Nanobody substitutions against a secreted protein

The site on this secreted protein posed a problem of mixed chemistry. Acidic side chains, an arginine, polar groups and a small nonpolar patch shared one surface of strands and loops, and any charged or polar group covered by a binder would have to give up water.

Target sequence: MPFRRLLTTALASTALALTSVGAVTVTATPAAAAPCGFYETSSDAYYNHCTSDGSRVVIHVRVALAPDYERCVGPGVTWLGSDEKIQGAHYVGRTC

Starting nanobody: EVQLVESGGGLVQAGESLRLSCAASGSRRNIIMIGWYRQPPGKQREGVAAILKYGRLLYAESVKGRFAISKANAKNTVYLQMNSLRPEDTAVYYCKVRIGRTDYWGQGTQVTVSS

This is the structural model for those sequences.
């Protein structure tokens, strides 16, 4: 079983097919919601704090070749840095 | 559990080369990083070079162009080739493997570069 946490979600807006018919109707697939928790793209790393209560949480950020650190993040997607340098992040069990 | 044994350290003159080896034994699970760190005298441990997921290489700026990290998967061994050594490269060098949320460290090998 391939245990790849790498993003297979369709992050890119699907390129729109343009037609030569007078009215161009472009059907864009809505971007899939980012997965909850840590995820990365080919260039960047993110943490998506999925919450319904507005909480802010402490996450531990794992860094390549530099010290790990903790930070407080609010609801939704927070950019953590480049995919090259950020190796992961996880909730540490406390709010902030 | 993973066990790491570094070797190849020693005393050399500035400008010379050394090759460090890190032999890994135990479970070869989901390794997300294999790297070399060093602790210079009186300073905090710092990252030197790493092999990341999918084989991407990362180097500290101070060693780019002089050091090269590589691995031999058949031997479960990672190497650090250190060329053009300088006195400031003097440190205890550590191998690290990151698996999941756990870091495993070797006991270190001393590299001393005399001027």
């Amino acid at each position: 079983m391939p245990f790849r946490r790498l993003l297979t979600t369709a992050l890119a807006s699907t390129a729109l097919a343009l037609t030569s018919v007078g009215a161009v109707t472009v059907t864009a697939t809505p971007a899939a919601a980012a997965p909850c928790g840590f995820y990365e793209t080919s260039s960047d790393a993110y943490y998506n704090h999925c919450t319904s209560d507005g909480s802010r949480v402490v996450i531990h950020v794992r860094v390549a070749l530099a010290p790990d650190y903790e930070r407080c993040v609010g609801p939704g997607v927070t950019w953590l840095g480049s995919d090259e340098k950020i190796q992961g992040a996880h909730y540490v069990g406390r709010t902030c | 559990e993973v066990q790491l044994v570094e070797s190849g350290g020693g005393l050399v003159q500035a400008g010379e080369s050394l090759r460090l080896s890190c032999a890994a034994s135990g479970s070869r699970r989901n390794i997300i990083m294999i790297g070399w760190y060093r602790q210079p005298p009186g300073k905090q441990r710092e990252g030197v070079a790493a092999i990341l997921k999918y084989g991407r290489l990362l180097y500290a700026e101070s060693v780019k162009g002089r050091f090269a990290i590589s691995k031999a998967n058949a031997k479960n061994t990672v190497y650090l080739q250190m060329n053009s050594l300088r006195p400031e490269d003097t440190a205890v060098y550590y191998c690290k493997v990151r698996i999941g949320r756990t870091d495993y460290w070797g006991q270190g090998t001393q590299v001393t570069v005399s001027s």

All structures and outcomes were computed rather than measured, with each effect drawn from a comparison of modelled interfaces. Numbering runs sequentially along each chain, not by an antibody scheme, and residues belong to the binder unless marked as the target's. Each step was made on, and compared with, the current lead, initially the starting nanobody.

Step 1. L52→V/L58→M in CDR2 left predicted binding essentially unchanged. L52 had rested against target E84, whereas the shorter valine only grazed the surface. Methionine kept the contacts of L58 with target L65 and E84 and added A64 and K85. The two effects may have cancelled, and neither substitution was kept.

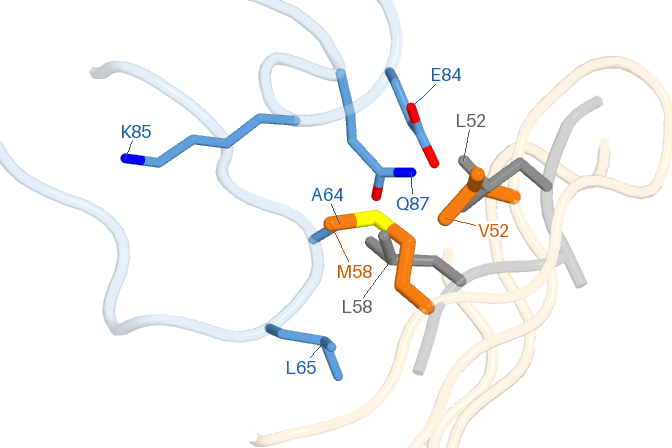
L52→V/L58→M near target A64, L65, E84, K85 and Q87, with old side chains gray, new ones orange and target residues blue. Only one of the repeated predictions is pictured each time, with dashes for its possible hydrogen bonds; the description keeps to bonds found in a majority of the models.

Step 2. L52→R/R101→N gave a predicted loss. L52 had lain against target E84, while R101 in CDR3 had touched target H90 and hydrogen-bonded through its backbone to target R62. The variant could not be placed reliably on the target, so no new contacts were available to explain the result.

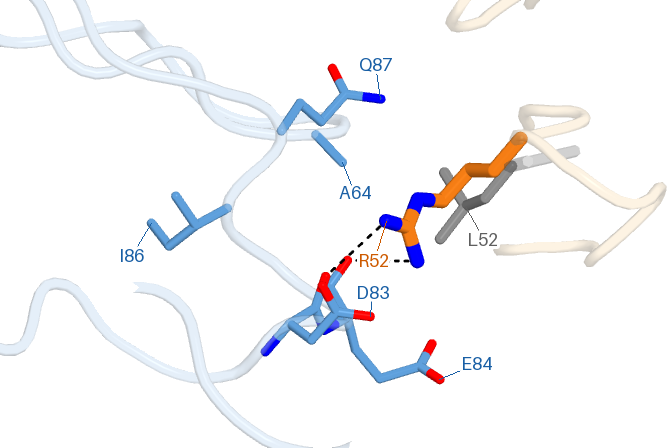
L52→R with target A64, D83, E84, I86 and Q87.

Step 3. R98→L/R101→I in CDR3 was predicted to boost binding. R98 had made a salt bridge to target D68 and hydrogen bonds to target Q87 and the V63 backbone, but it also pressed its positive charge against target R62. Leucine kept only the packing against R62, and M33 lost touch with target Q87. I101 preserved the backbone bond and the contact with target H90. Removing two positive charges near R62 plausibly outweighed the lost polar bonds, and this variant became the current lead.

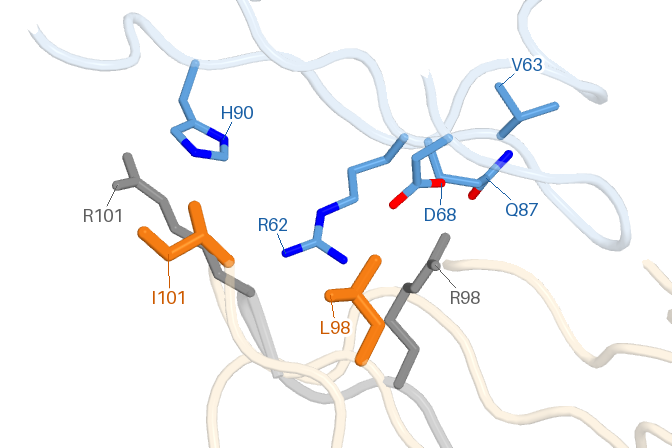
R98→L/R101→I with target R62, V63, D68, Q87 and H90.

Step 4. With Y59→R/L98→V, the nanobody was predicted to bind more weakly. Position 59 only brushed target L65 with either side chain, and valine still met target R62. However, M33 lost target A64, and K96 now lay near the like charge of target R62, suggesting a less favorable seating.

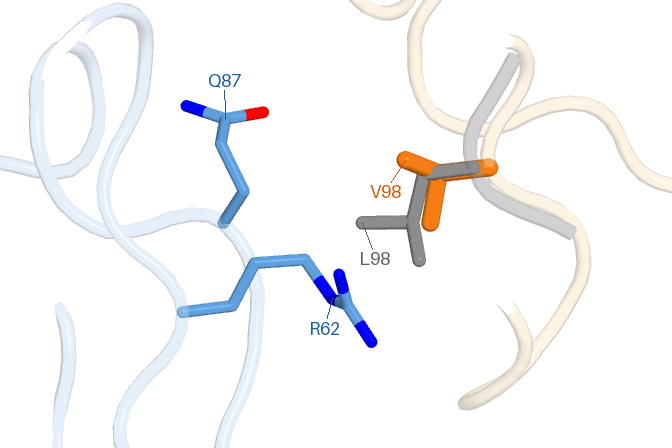
L98→V with target R62 and Q87.

Step 5. R56→P/L58→P produced a large predicted loss. In the current lead, R56 had formed a salt bridge with target E84, and L58 had covered target L65. No dependable arrangement emerged for the variant. Proline lacks a backbone NH and restricts the chain, so two close together may have distorted CDR2 besides removing those side chains.

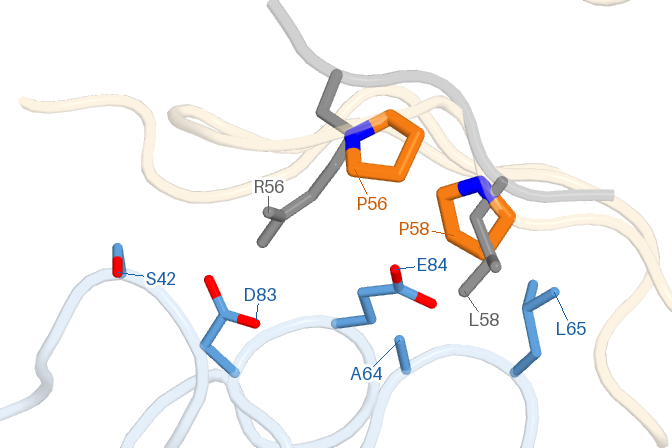
R56→P/L58→P with target S42, A64, L65, D83 and E84.

Step 6. Y54→R/L58→K brought a predicted gain. Y54 had made no lasting contact, whereas arginine formed a salt bridge with target D83. K58 kept the contact with target L65, added A64 and paired with E84. Lysine seemed suited to this boundary, with a hydrocarbon stem for the nonpolar patch and a charged tip for the acid. Both substitutions were carried forward.

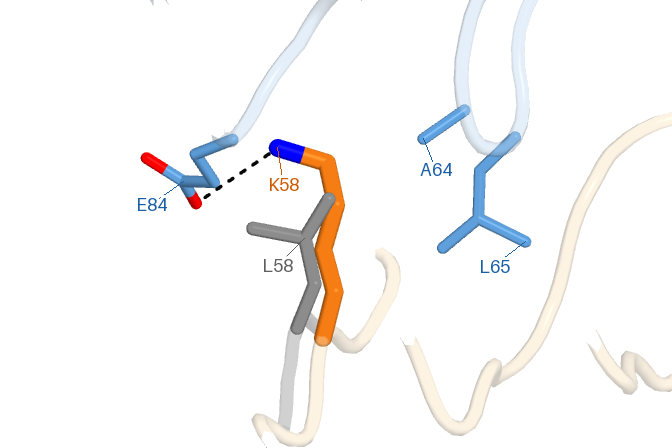
L58→K with target A64, L65 and E84.

Step 7. R54→Y/I101→D was predicted to diminish binding sharply. The restored tyrosine gave up the salt bridge to target D83 and hardly reached target E40. Aspartate retained the contacts of I101 with target R62 and H90 but gained no salt bridge. Losing the charge pair at 54 probably mattered, and partly burying an acid at 101 may have added to the cost.

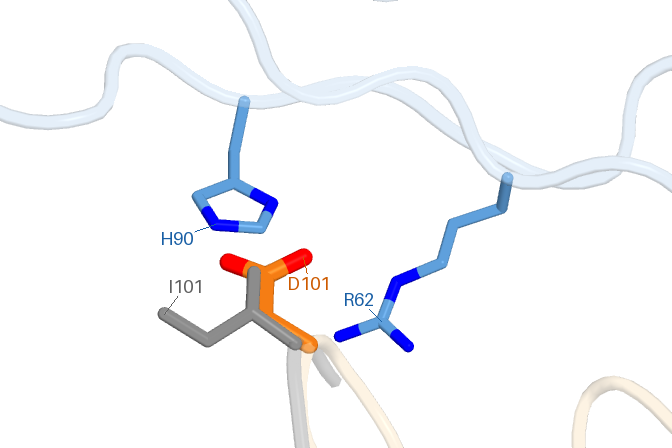
I101→D with target R62 and H90.

Step 8. A predicted loss followed R56→K/I101→F. R56 had paired with target D83 and leaned on E84, while lysine kept only a faint contact with D83. Phenylalanine made the same contacts as isoleucine. The visible damage was therefore at 56, although a cost from the bulkier ring could not be excluded.

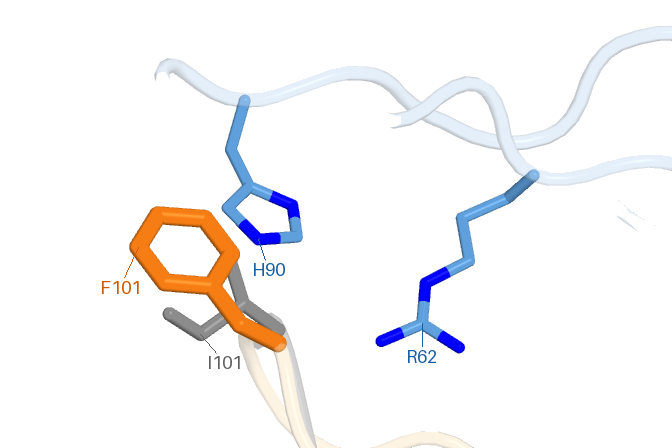
I101→F with target R62 and H90.

Step 9. The K53→R/G55→D variant was predicted to bind more tightly. K53 had offered just a salt bridge to target E40. Arginine kept it, lay against target E40 and Q87, and hydrogen-bonded to the Q87 backbone, as its broad guanidinium group allows. R54 also gained a bridge to target E40. Position 55 had no persistent contact before or after, though an effect on loop shape remained possible. The pair entered the current lead.

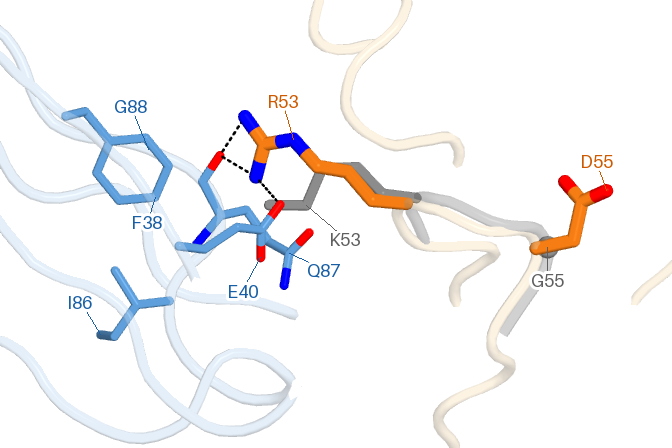
K53→R/G55→D with target F38, E40, I86, Q87 and G88.

Step 10. For R53→L/I101→H, the predicted loss was large. Leucine could supply neither the salt bridge to target E40 nor the side-chain hydrogen bond to target Q87, and histidine replaced a nonpolar group beside target H90. The modelled complex was too uncertain to read, so these remained chemical inferences.

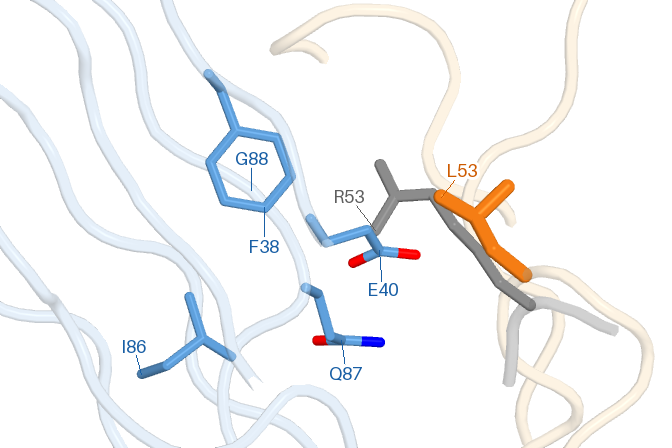
R53→L with target F38, E40, I86, Q87 and G88.

Step 11. K58→L/I101→Y was predicted to diminish binding. Leucine still touched target L65 but lost A64 and the E84 salt bridge, and R54 lost its bridge to target E40. Tyrosine reproduced the contacts of I101 without adding any. The outcome fitted a role for positive charge at 58, without isolating it.

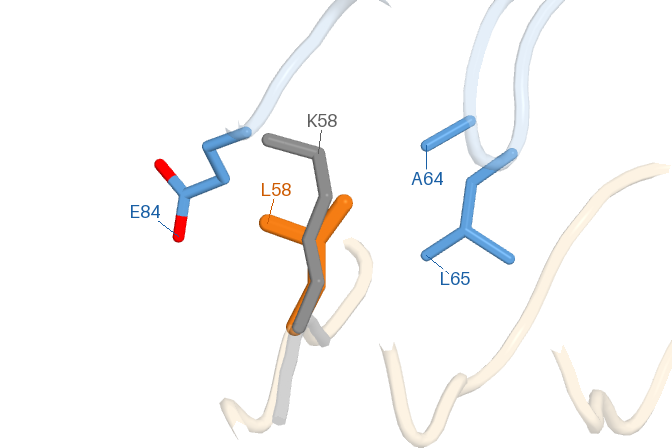
K58→L with target A64, L65 and E84.

Step 12. I32→H/I101→S led to a steep predicted loss. I32 in CDR1 had sat against target Q87, which histidine scarcely reached. Serine kept the backbone bond to target R62 but lost H90, probably because it was too short. The bridges from R54 to target E40 and from K58 to target E84 also disappeared, suggesting that the disturbance spread across the interface.

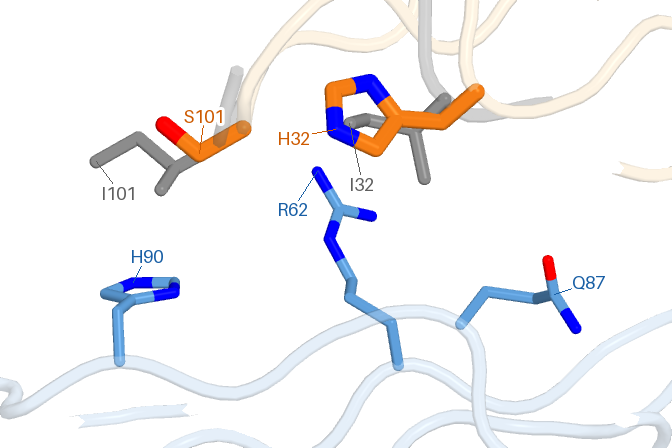
I32→H/I101→S with target R62, Q87 and H90.

Step 13. L52→T/K58→E was predicted to make the nanobody bind more weakly. Threonine kept the contact of L52 with target Q87 but not E84. Glutamate still touched target L65, yet lost A64 and set a negative charge beside E84 where a salt bridge had been. Framework Y37 also came away from target L65. Charge repulsion was a likely contributor.

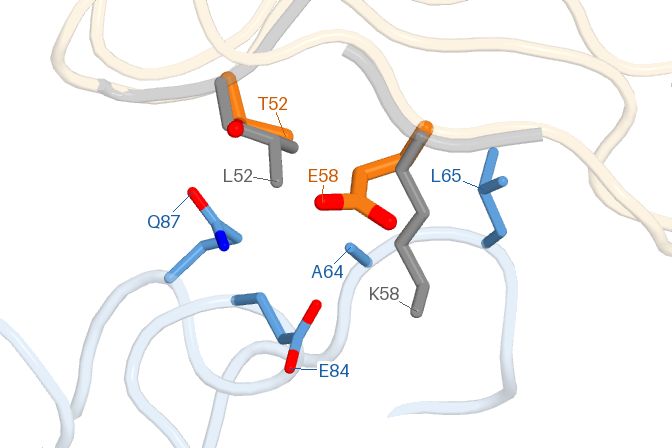
L52→T/K58→E with target A64, L65, E84 and Q87.

Step 14. R56→K/D103→E conserved both charges but gave a predicted loss. K56 paired with target E84 as well as D83, while K58 lost its own bridge to E84, perhaps through competition. E103, like D103, bridged to target R62 and lay near the like charge of D68, and it added packing against R62. These contacts did not clearly explain the loss.

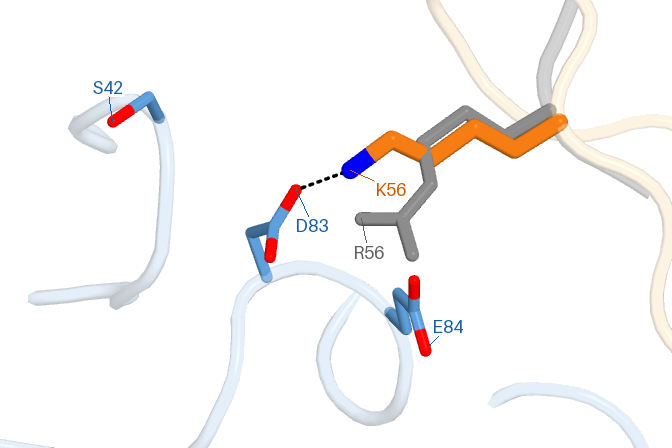
R56→K with target S42, D83 and E84.

Step 15. R53→T/R54→Y was predicted to diminish binding greatly. Threonine merely touched target E40 and tyrosine rested on target S42, so the pair's salt bridges to E40 and D83 vanished, along with the bond to the Q87 backbone. Contacts shifted elsewhere too: R56 bonded to the backbone of target S42, L52 replaced M33 on target A64, and K96 approached target R62. The new contacts apparently could not compensate for the lost charge pairs.

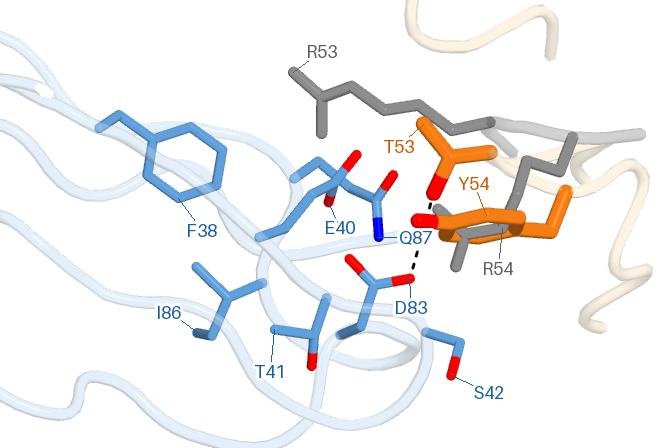
R53→T/R54→Y with target F38, E40, T41, S42, D83 and Q87.

Step 16. The outcome of L52→T/T102→W was a predicted loss. Threonine at 52 again kept target Q87 and lost E84, while tryptophan, despite its size, skimmed target R62 just as T102 had. R53 gained a hydrogen bond from its backbone to target Q87, but R54 lost its bridge to target E40, which may have mattered more.

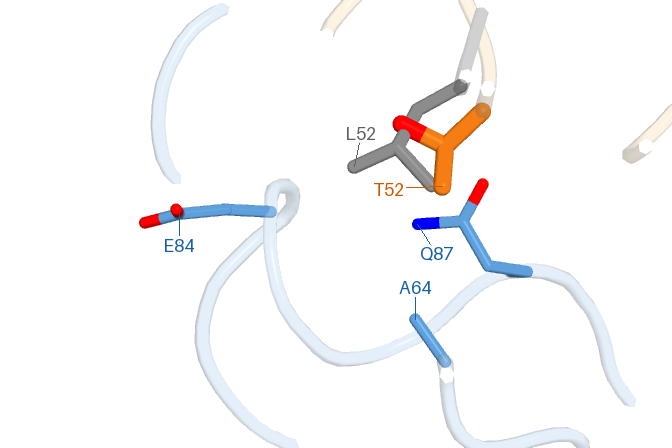
L52→T with target A64, E84 and Q87.

The best design overall came from step 9 and carried K53→R/Y54→R/G55→D/L58→K/R98→L/R101→I. It showed a large predicted gain over the start, with a moderately confident modelled interface.

Final nanobody: EVQLVESGGGLVQAGESLRLSCAASGSRRNIIMIGWYRQPPGKQREGVAAILRRDRLKYAESVKGRFAISKANAKNTVYLQMNSLRPEDTAVYYCKVLIGITDYWGQGTQVTVSS

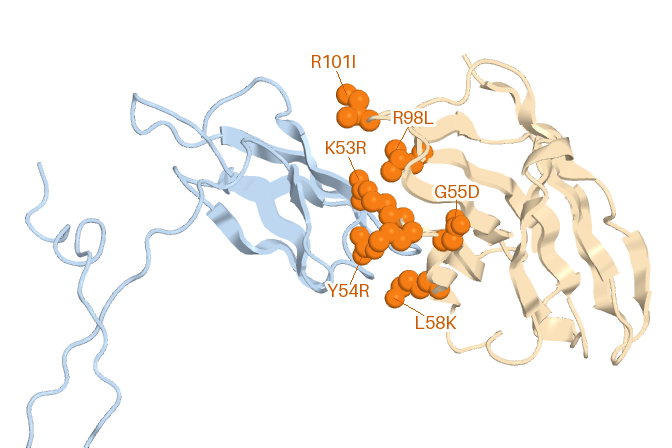
The whole final complex, with the target pale blue, the binder pale orange and side chains that differ from the start as orange spheres.

The predictions favored long, positive CDR2 side chains facing the target's acids: R53 at E40 and the Q87 backbone, R54 at E40 and D83, R56 at D83, and K58 at E84. Around target R62 and H90, they favored aliphatic L98 and I101, with D103 supplying the counter-charge. Between these regions, M33, Y37, A50 and the stem of K58 covered target A64 and L65, while I32 and L52 lay against target Q87.

Because substitutions came in pairs, individual preferences remained inferences. On that evidence, the predictions argued against positive charge beside target R62, an acid at 58, prolines at 56 and 58, and neutral residues at 53 and 54. They also disfavored lysine at 56, threonine at 52, and polar or aromatic replacements for I101, even where its backbone hydrogen bond survived.